# Mutating a minibinder against the UPF0102 protein BURKHO8Y_240212

A leucine on one of the target's loops is the landmark of this site: the starting minibinder meets it with both its first and second helices. The target is BURKHO8Y_240212, a UPF0102 protein from Burkholderiales.

Target sequence: MSKSLGDAFEAHALHYLERQRMRLVARNVRCRGGEIDLVMMDERGALVFVEVRARKGRGFADAATSIGVTKRERLVRAAQHYLATWRGALPACRFDVIAFDAGRIRWLPDAFRADES

Starting binder: MTRAEKALMLLILIYLQIVFDGKPKKAAKAVAESIAAIKKDPSSYESVLKKAAKKLKGKQKKAVEKFLA

Predicted complex (target, then binder):
């Protein structure tokens, strides 16, 4: 995926989540071995770590279910480092996926688990 | 990374696992308090982990006990 196309999907995901009454806290959070596309805050004060995915010519289930163990590990690693520097009481956290497939956007709250990492 | 920093990272991982798995909020709160304690006083990490281990179960408890061993 080209950089400019990936940036467009990420911008679209951000705008979509803002319409869901979430606010942007950080984007493109990177650490050694990990990265998070968007960090959002929901209405209740929870941090939401967001992975944005786009799969041309495939169904939503394939896009959502194609999150591999390595990708989960990278998301968790980046969230660990992000929270290590967090000031104040740790907020509630979750991981969400925004999937773009065949021109459709799908928001998948709590899309994966860290139980095997 | 110092051992105190490694302890902090372990607890943050456990916190994410608890929250992500939908486990009781009381357990998540206890781990968050332990994280805050280590951030405030890194030299306390062993006593904080021992206290946290008493409130943890399963693989997370074992991971803390292994770290302390």

That leucine is the target's L90, touched by the binder's Y15, A32 and I35. Binder helix 1 also lays M9, I12, L13 and L16 against the target helix around Q80. All structures and outcomes here are computed, with binding predicted from a model's rating of the interface rather than measured. Each round is compared with the parent sequence, the best design so far.

## Helix 1 and the loop after it

Round 1 makes F20L, I35L and K59R, and scores about level with the parent sequence, which stays. In the binder's loop, leucine keeps F20's contacts with the target's F95 and F112 and adds R72, while L35 still meets target L90. R59, on helix 4, brings a positive charge near the target's R72, so small gains and losses may cancel.

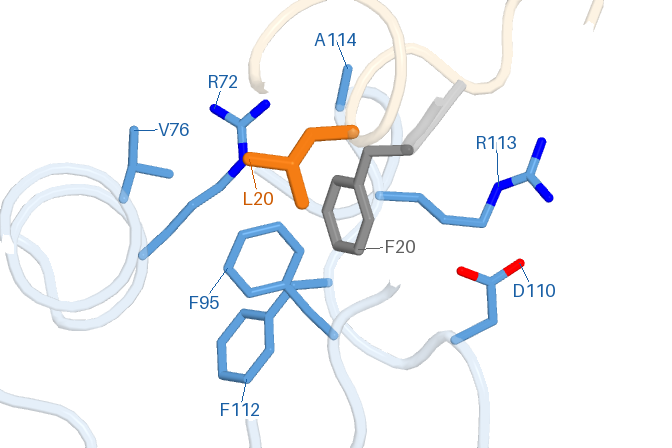
F20L, with the old side chain in gray, the new one in orange, and target residues including R72, F95 and F112 in blue. These views use one predicted model apiece and draw its polar contacts as dashes; the text follows the consensus of the predictions, so the two can differ.

Round 2 pairs Y15V with F20H, and the modelled interaction gets much weaker. Y15 normally rests against the target's L90 and C93 and hydrogen bonds to the P91 backbone. The variant cannot be placed reliably, but valine lacks that reach and hydroxyl, and histidine is a more polar partner for the target's phenylalanines.

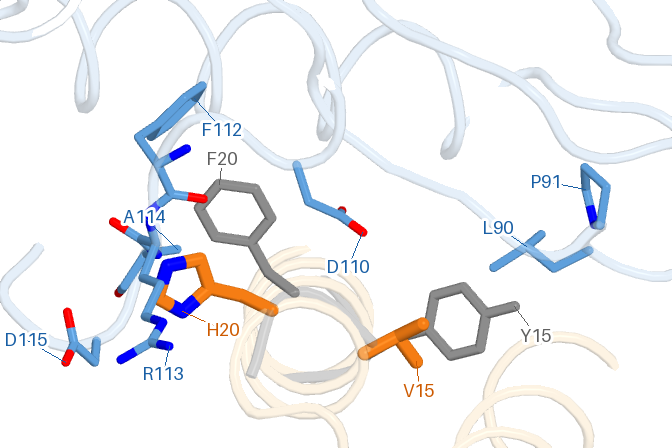
Y15V and F20H overlaid on the parent pose, near target L90, P91 and F112.

Round 3 brings I12T and Q17E, which together are expected to help. On helix 1, T12 keeps the target's Q80 and L83 but loses A84, while E17 grazes R72 and V76, where glutamine had no steady contact. The binder's F20 gains target L75, and its K39 trades a hydrogen bond to the L83 backbone for one to G88. An acid near R72 may be favorable, though neither mutation is tested alone. Both enter the parent sequence.

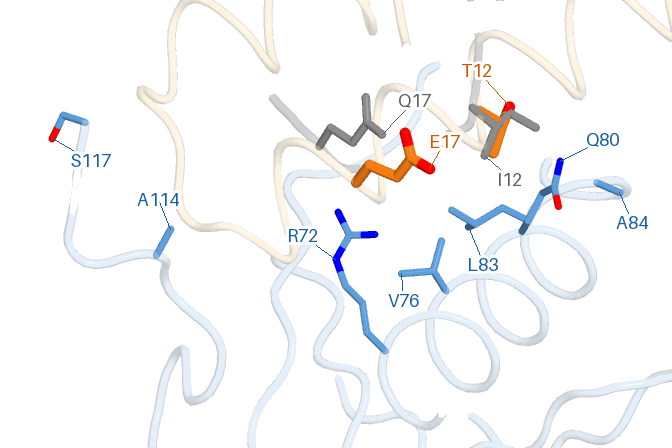
I12T and Q17E with target R72, V76, Q80, L83 and A84.

Round 4, L16E with F20Y, scores far below this new parent sequence and has no dependable pose. The binder's L16 sits among the target's A79, Q80, L83 and F95, where burying a charge would probably be costly. The added hydroxyl at position 20 could also contribute.

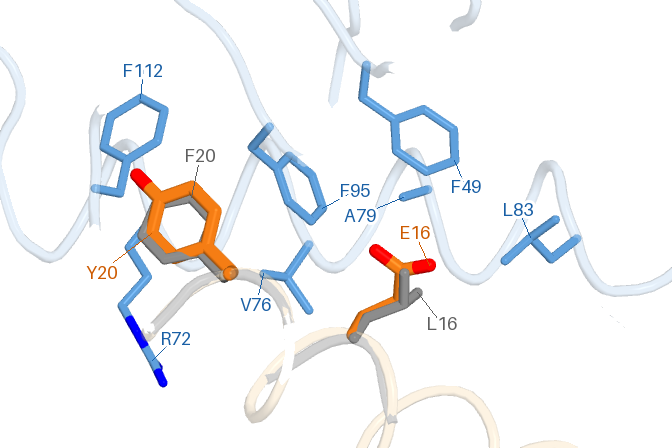
L16E and F20Y overlaid on the parent pose, with target A79, L83, F95 and F112.

Round 5 combines T12V and Y15S and is predicted to diminish binding sharply, leaving the binder's placement uncertain. Valine is about the size of the threonine beside target Q80 and L83. Suspicion therefore falls more on serine, which seems too short to cover L90 or reach P91 on the target loop.

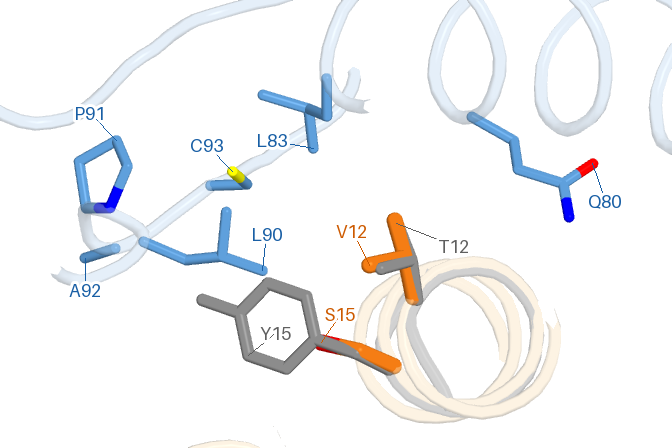
T12V and Y15S overlaid on the parent pose, with target Q80, L83, L90 and P91.

## Facing the target's strand

Round 6 introduces L16F and V19R, and is far inferior by the score. The binder's V19 lies against target strand residues C93, R94 and F95, so arginine could bring both crowding and repulsion from R94. Phenylalanine adds more bulk nearby, but without a trustworthy structure these remain guesses.

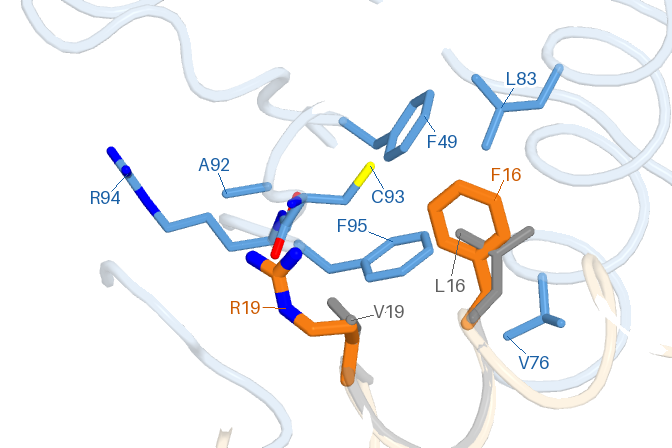
L16F and V19R overlaid on the parent pose, with target L83, C93, R94 and F95.

Round 7 makes V19S, E33K and A63S, a set expected to hurt badly. S19 keeps only target C93, and the binder's L16 slips from F95 toward C93 while its F20 loses R72. Positions 33 and 63 have no steady target contact before or after. Looser packing on the strand may matter in this background, though indirect effects of the other mutations cannot be excluded.

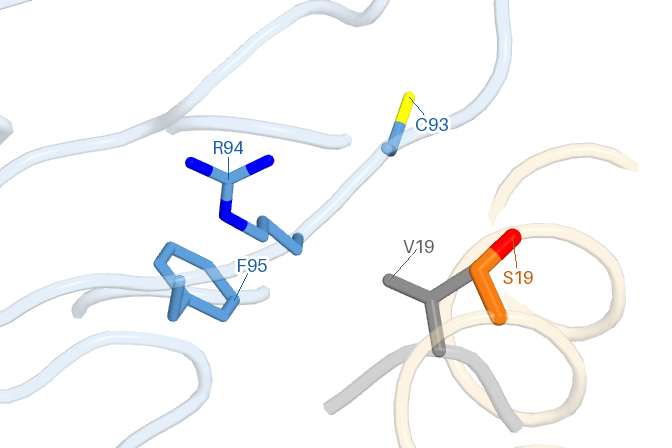
V19S beside target C93, R94 and F95.

With M9R, L16Y and I35V in round 8, the modelled interaction gets far weaker and no clear pose emerges. In the parent sequence, M9 touches target Q80 and A84 and makes a backbone hydrogen bond to Q80. Arginine adds charge there, tyrosine brings a large, polar-tipped ring to L16's greasy site, and valine offers target L90 less surface. Any of these could be responsible.

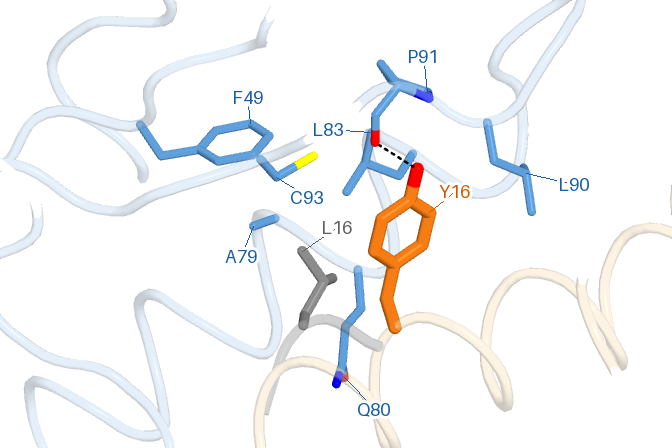
L16Y among target F49, A79, Q80, L83 and C93.

## The loops on both sides of the interface

Round 9 tries Y15L with I35L and scores far below the parent sequence, with no reliable placement. Both positions normally touch target L90. Since I35L was part of the neutral set in round 1, the likelier cause is losing tyrosine's ring and its hydrogen bond to target P91.

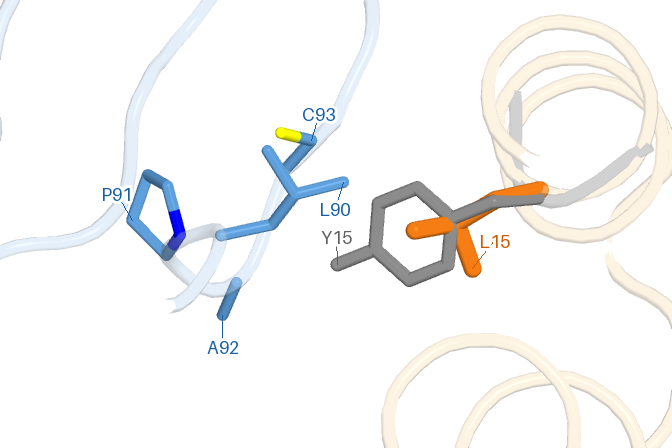
Y15L overlaid on the parent pose, with target L90, P91, A92 and C93.

Round 10 installs E17W and G22W, which are predicted to diminish binding greatly. E17 only skims target R72 and V76, as G22 does R113. The variant's pose is uncertain, but the tryptophans may crowd this edge, and replacing glycine may strain the binder's loop.

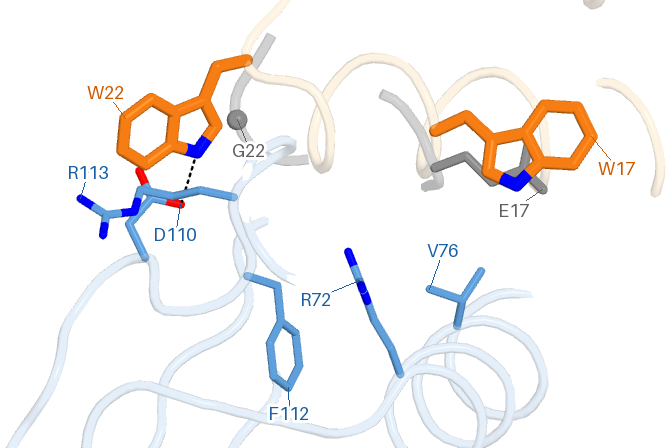
E17W and G22W with target R72, V76, F112 and R113.

Round 11 makes Y15F, D21E and K39H, and comes out far inferior by the score. Each mutation alters a polar link. Phenylalanine cannot make tyrosine's hydrogen bond to target P91. Glutamate lengthens D21, which forms a salt bridge with target R72 and a backbone hydrogen bond with A114. Histidine probably falls short of the target's W86 and G88 backbone, which K39 reaches. With no settled pose, their effects cannot be separated.

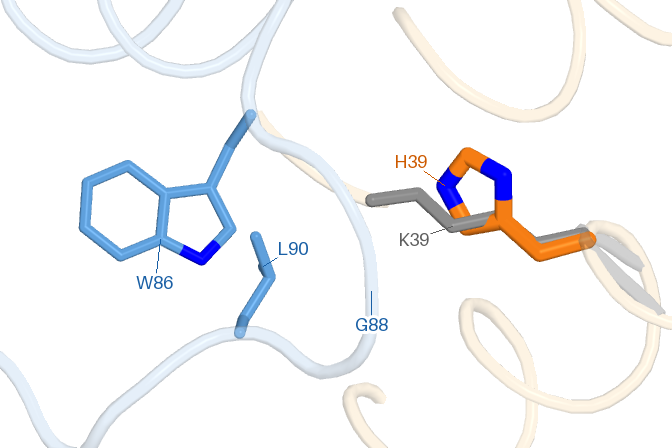
K39H overlaid on the parent pose, with target W86, G88 and L90.

Round 12 combines M9L, E17D and F20L and is expected to hurt severely, again without a credible placement. F20 in this parent sequence contacts the target's R72, L75, V76, F95 and F112, a patch leucine may cover less well. A branched residue beside target Q80 and a shorter acid near R72 are also possible causes.

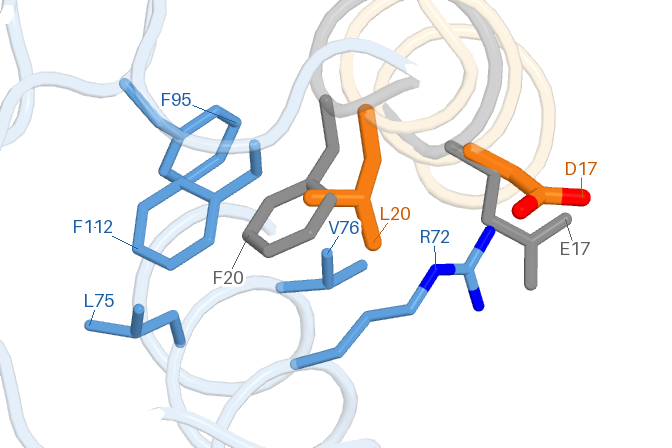
F20L and E17D overlaid on the parent pose, with target R72, L75, V76, F95 and F112.

Round 13 pairs F20L with G22P, and the modelled interaction gets much weaker. L20 retains only target F95, while P22 brushes R113 and A114. The binder's D21 loses its salt bridge, V19 loses F95 and Y15 loses C93, which new contacts from M9 and K39 apparently do not offset. F20L was tolerated in round 1, so proline or the changed background may be what unsettles the loop.

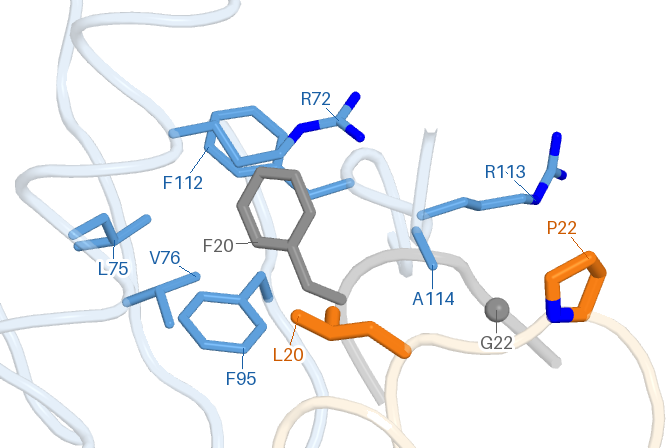
F20L and G22P with target R72, F95, F112, R113 and A114.

## Along helix 1

Round 14 makes T12I, V19S and F20A, and scores above the parent sequence. The pose shifts: I12 regains target A84, M9 adds H81, L16 adds C93, and K39 hydrogen bonds to the L83 backbone in place of G88. S19 now only grazes target C93, and A20 lightly meets C93 and R113. The D21 salt bridge and Y15's contact with C93 disappear.

All three mutations are carried forward. V19S belonged to a poor set in round 7, so context seems to matter. Shrinking positions 19 and 20 together while restoring isoleucine may let the binder settle against the target helix, but no single mutation can take the credit.

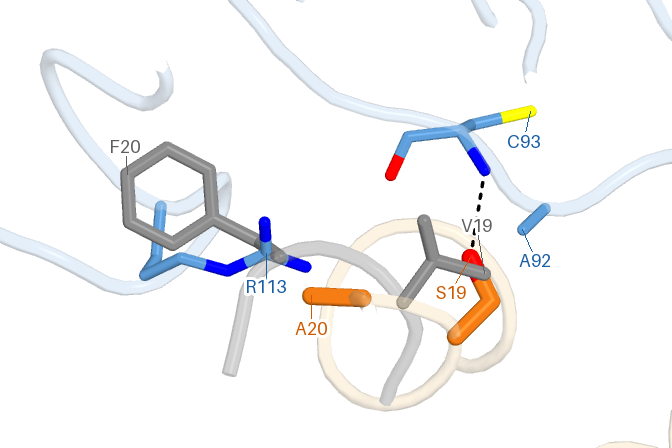
V19S and F20A, with the old binder overlaid on the new pose near target A92, C93 and R113.

Round 15 tests L16F and E17H, which are predicted to diminish binding. F16 keeps all of leucine's contacts and adds target F49 and V76, while H17 exchanges glutamate's contact with A114 for glancing ones with R113 and D115. The added contacts do not explain the decline. The ring may fit too tightly, or the acid may be missed.

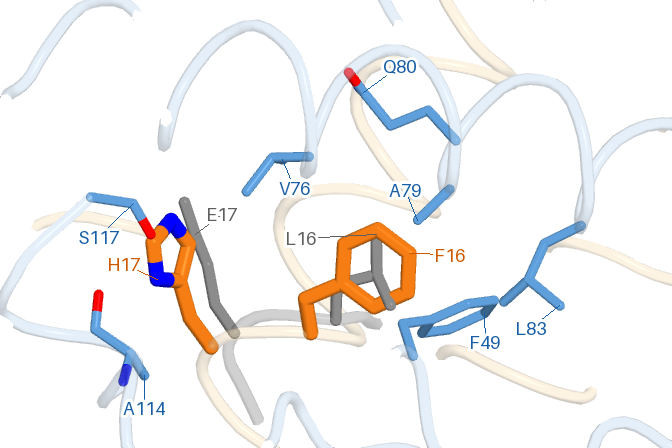
L16F and E17H with target F49, V76, L83 and A114.

Round 16, A20V with K59M, is inferior by the score. V20 skims target F95 and R113, where alanine skimmed C93 and R113, and position 59 has no steady target contact either way. These small differences offer no clear explanation.

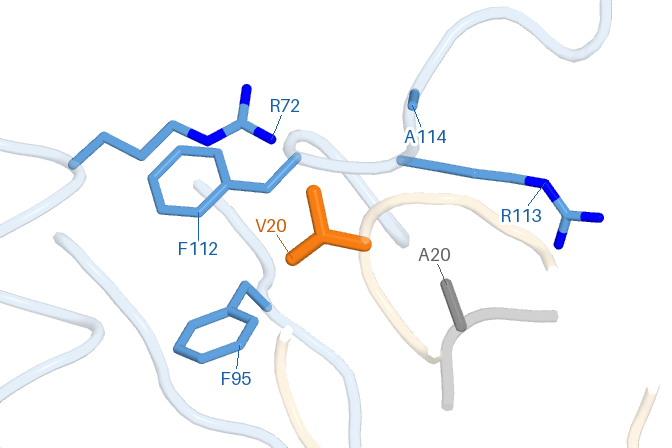
A20V, with the old binder overlaid on the new pose near target F95, F112 and R113.

Round 17 makes I12L and K39N, and scores far below the parent sequence, with no dependable pose. I12 fits against target Q80, L83 and A84, and leucine branches differently. K39 touches A84 and hydrogen bonds to the backbone of L83 and W86, probably beyond asparagine's reach.

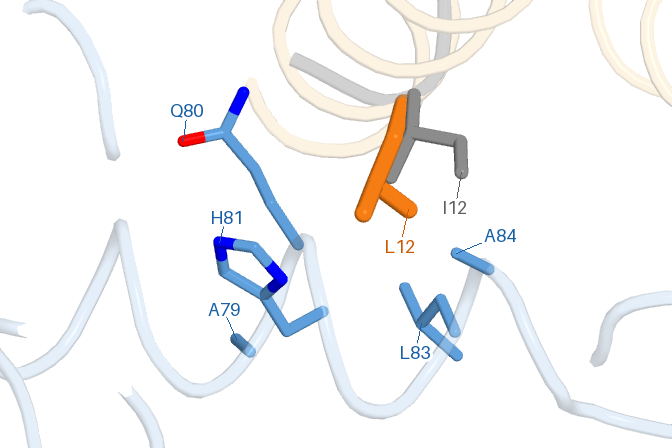
I12L overlaid on the parent pose, with target Q80, L83 and A84.

## The whole interface

The best design comes from round 14. It scores far above the start and has a confidently predicted interface. Its net mutations are Q17E, V19S and F20A, since position 12 returns to isoleucine.

Final binder: MTRAEKALMLLILIYLEISADGKPKKAAKAVAESIAAIKKDPSSYESVLKKAAKKLKGKQKKAVEKFLA

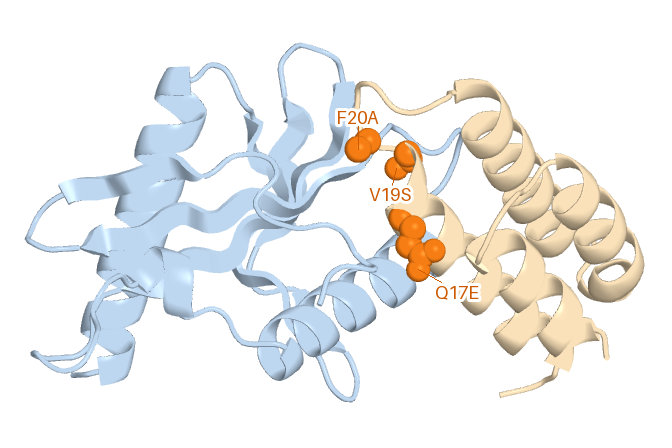
The final complex, with the target in pale blue, the binder in pale orange, and the side chains changed by Q17E, V19S and F20A as orange spheres.

The predictions favor a hydrophobic face on binder helix 1, with L8, M9, I12 and L13 along the target's Q80 to A84 stretch and a leucine at 16 reaching L83, C93 and F95. At the target loop, they favor Y15 and I35 against L90, with hydrogen bonds to the target backbone from the tyrosine and from a long lysine at 39. At the edge, the best design has glutamate at 17 and small residues at both 19 and 20, in combination with I12.

The models argue against replacing Y15 or K39, putting charge or aromatic bulk at 16, and substituting G22. Each of those changes was tried only alongside others, so treat them as predicted risks rather than isolated effects.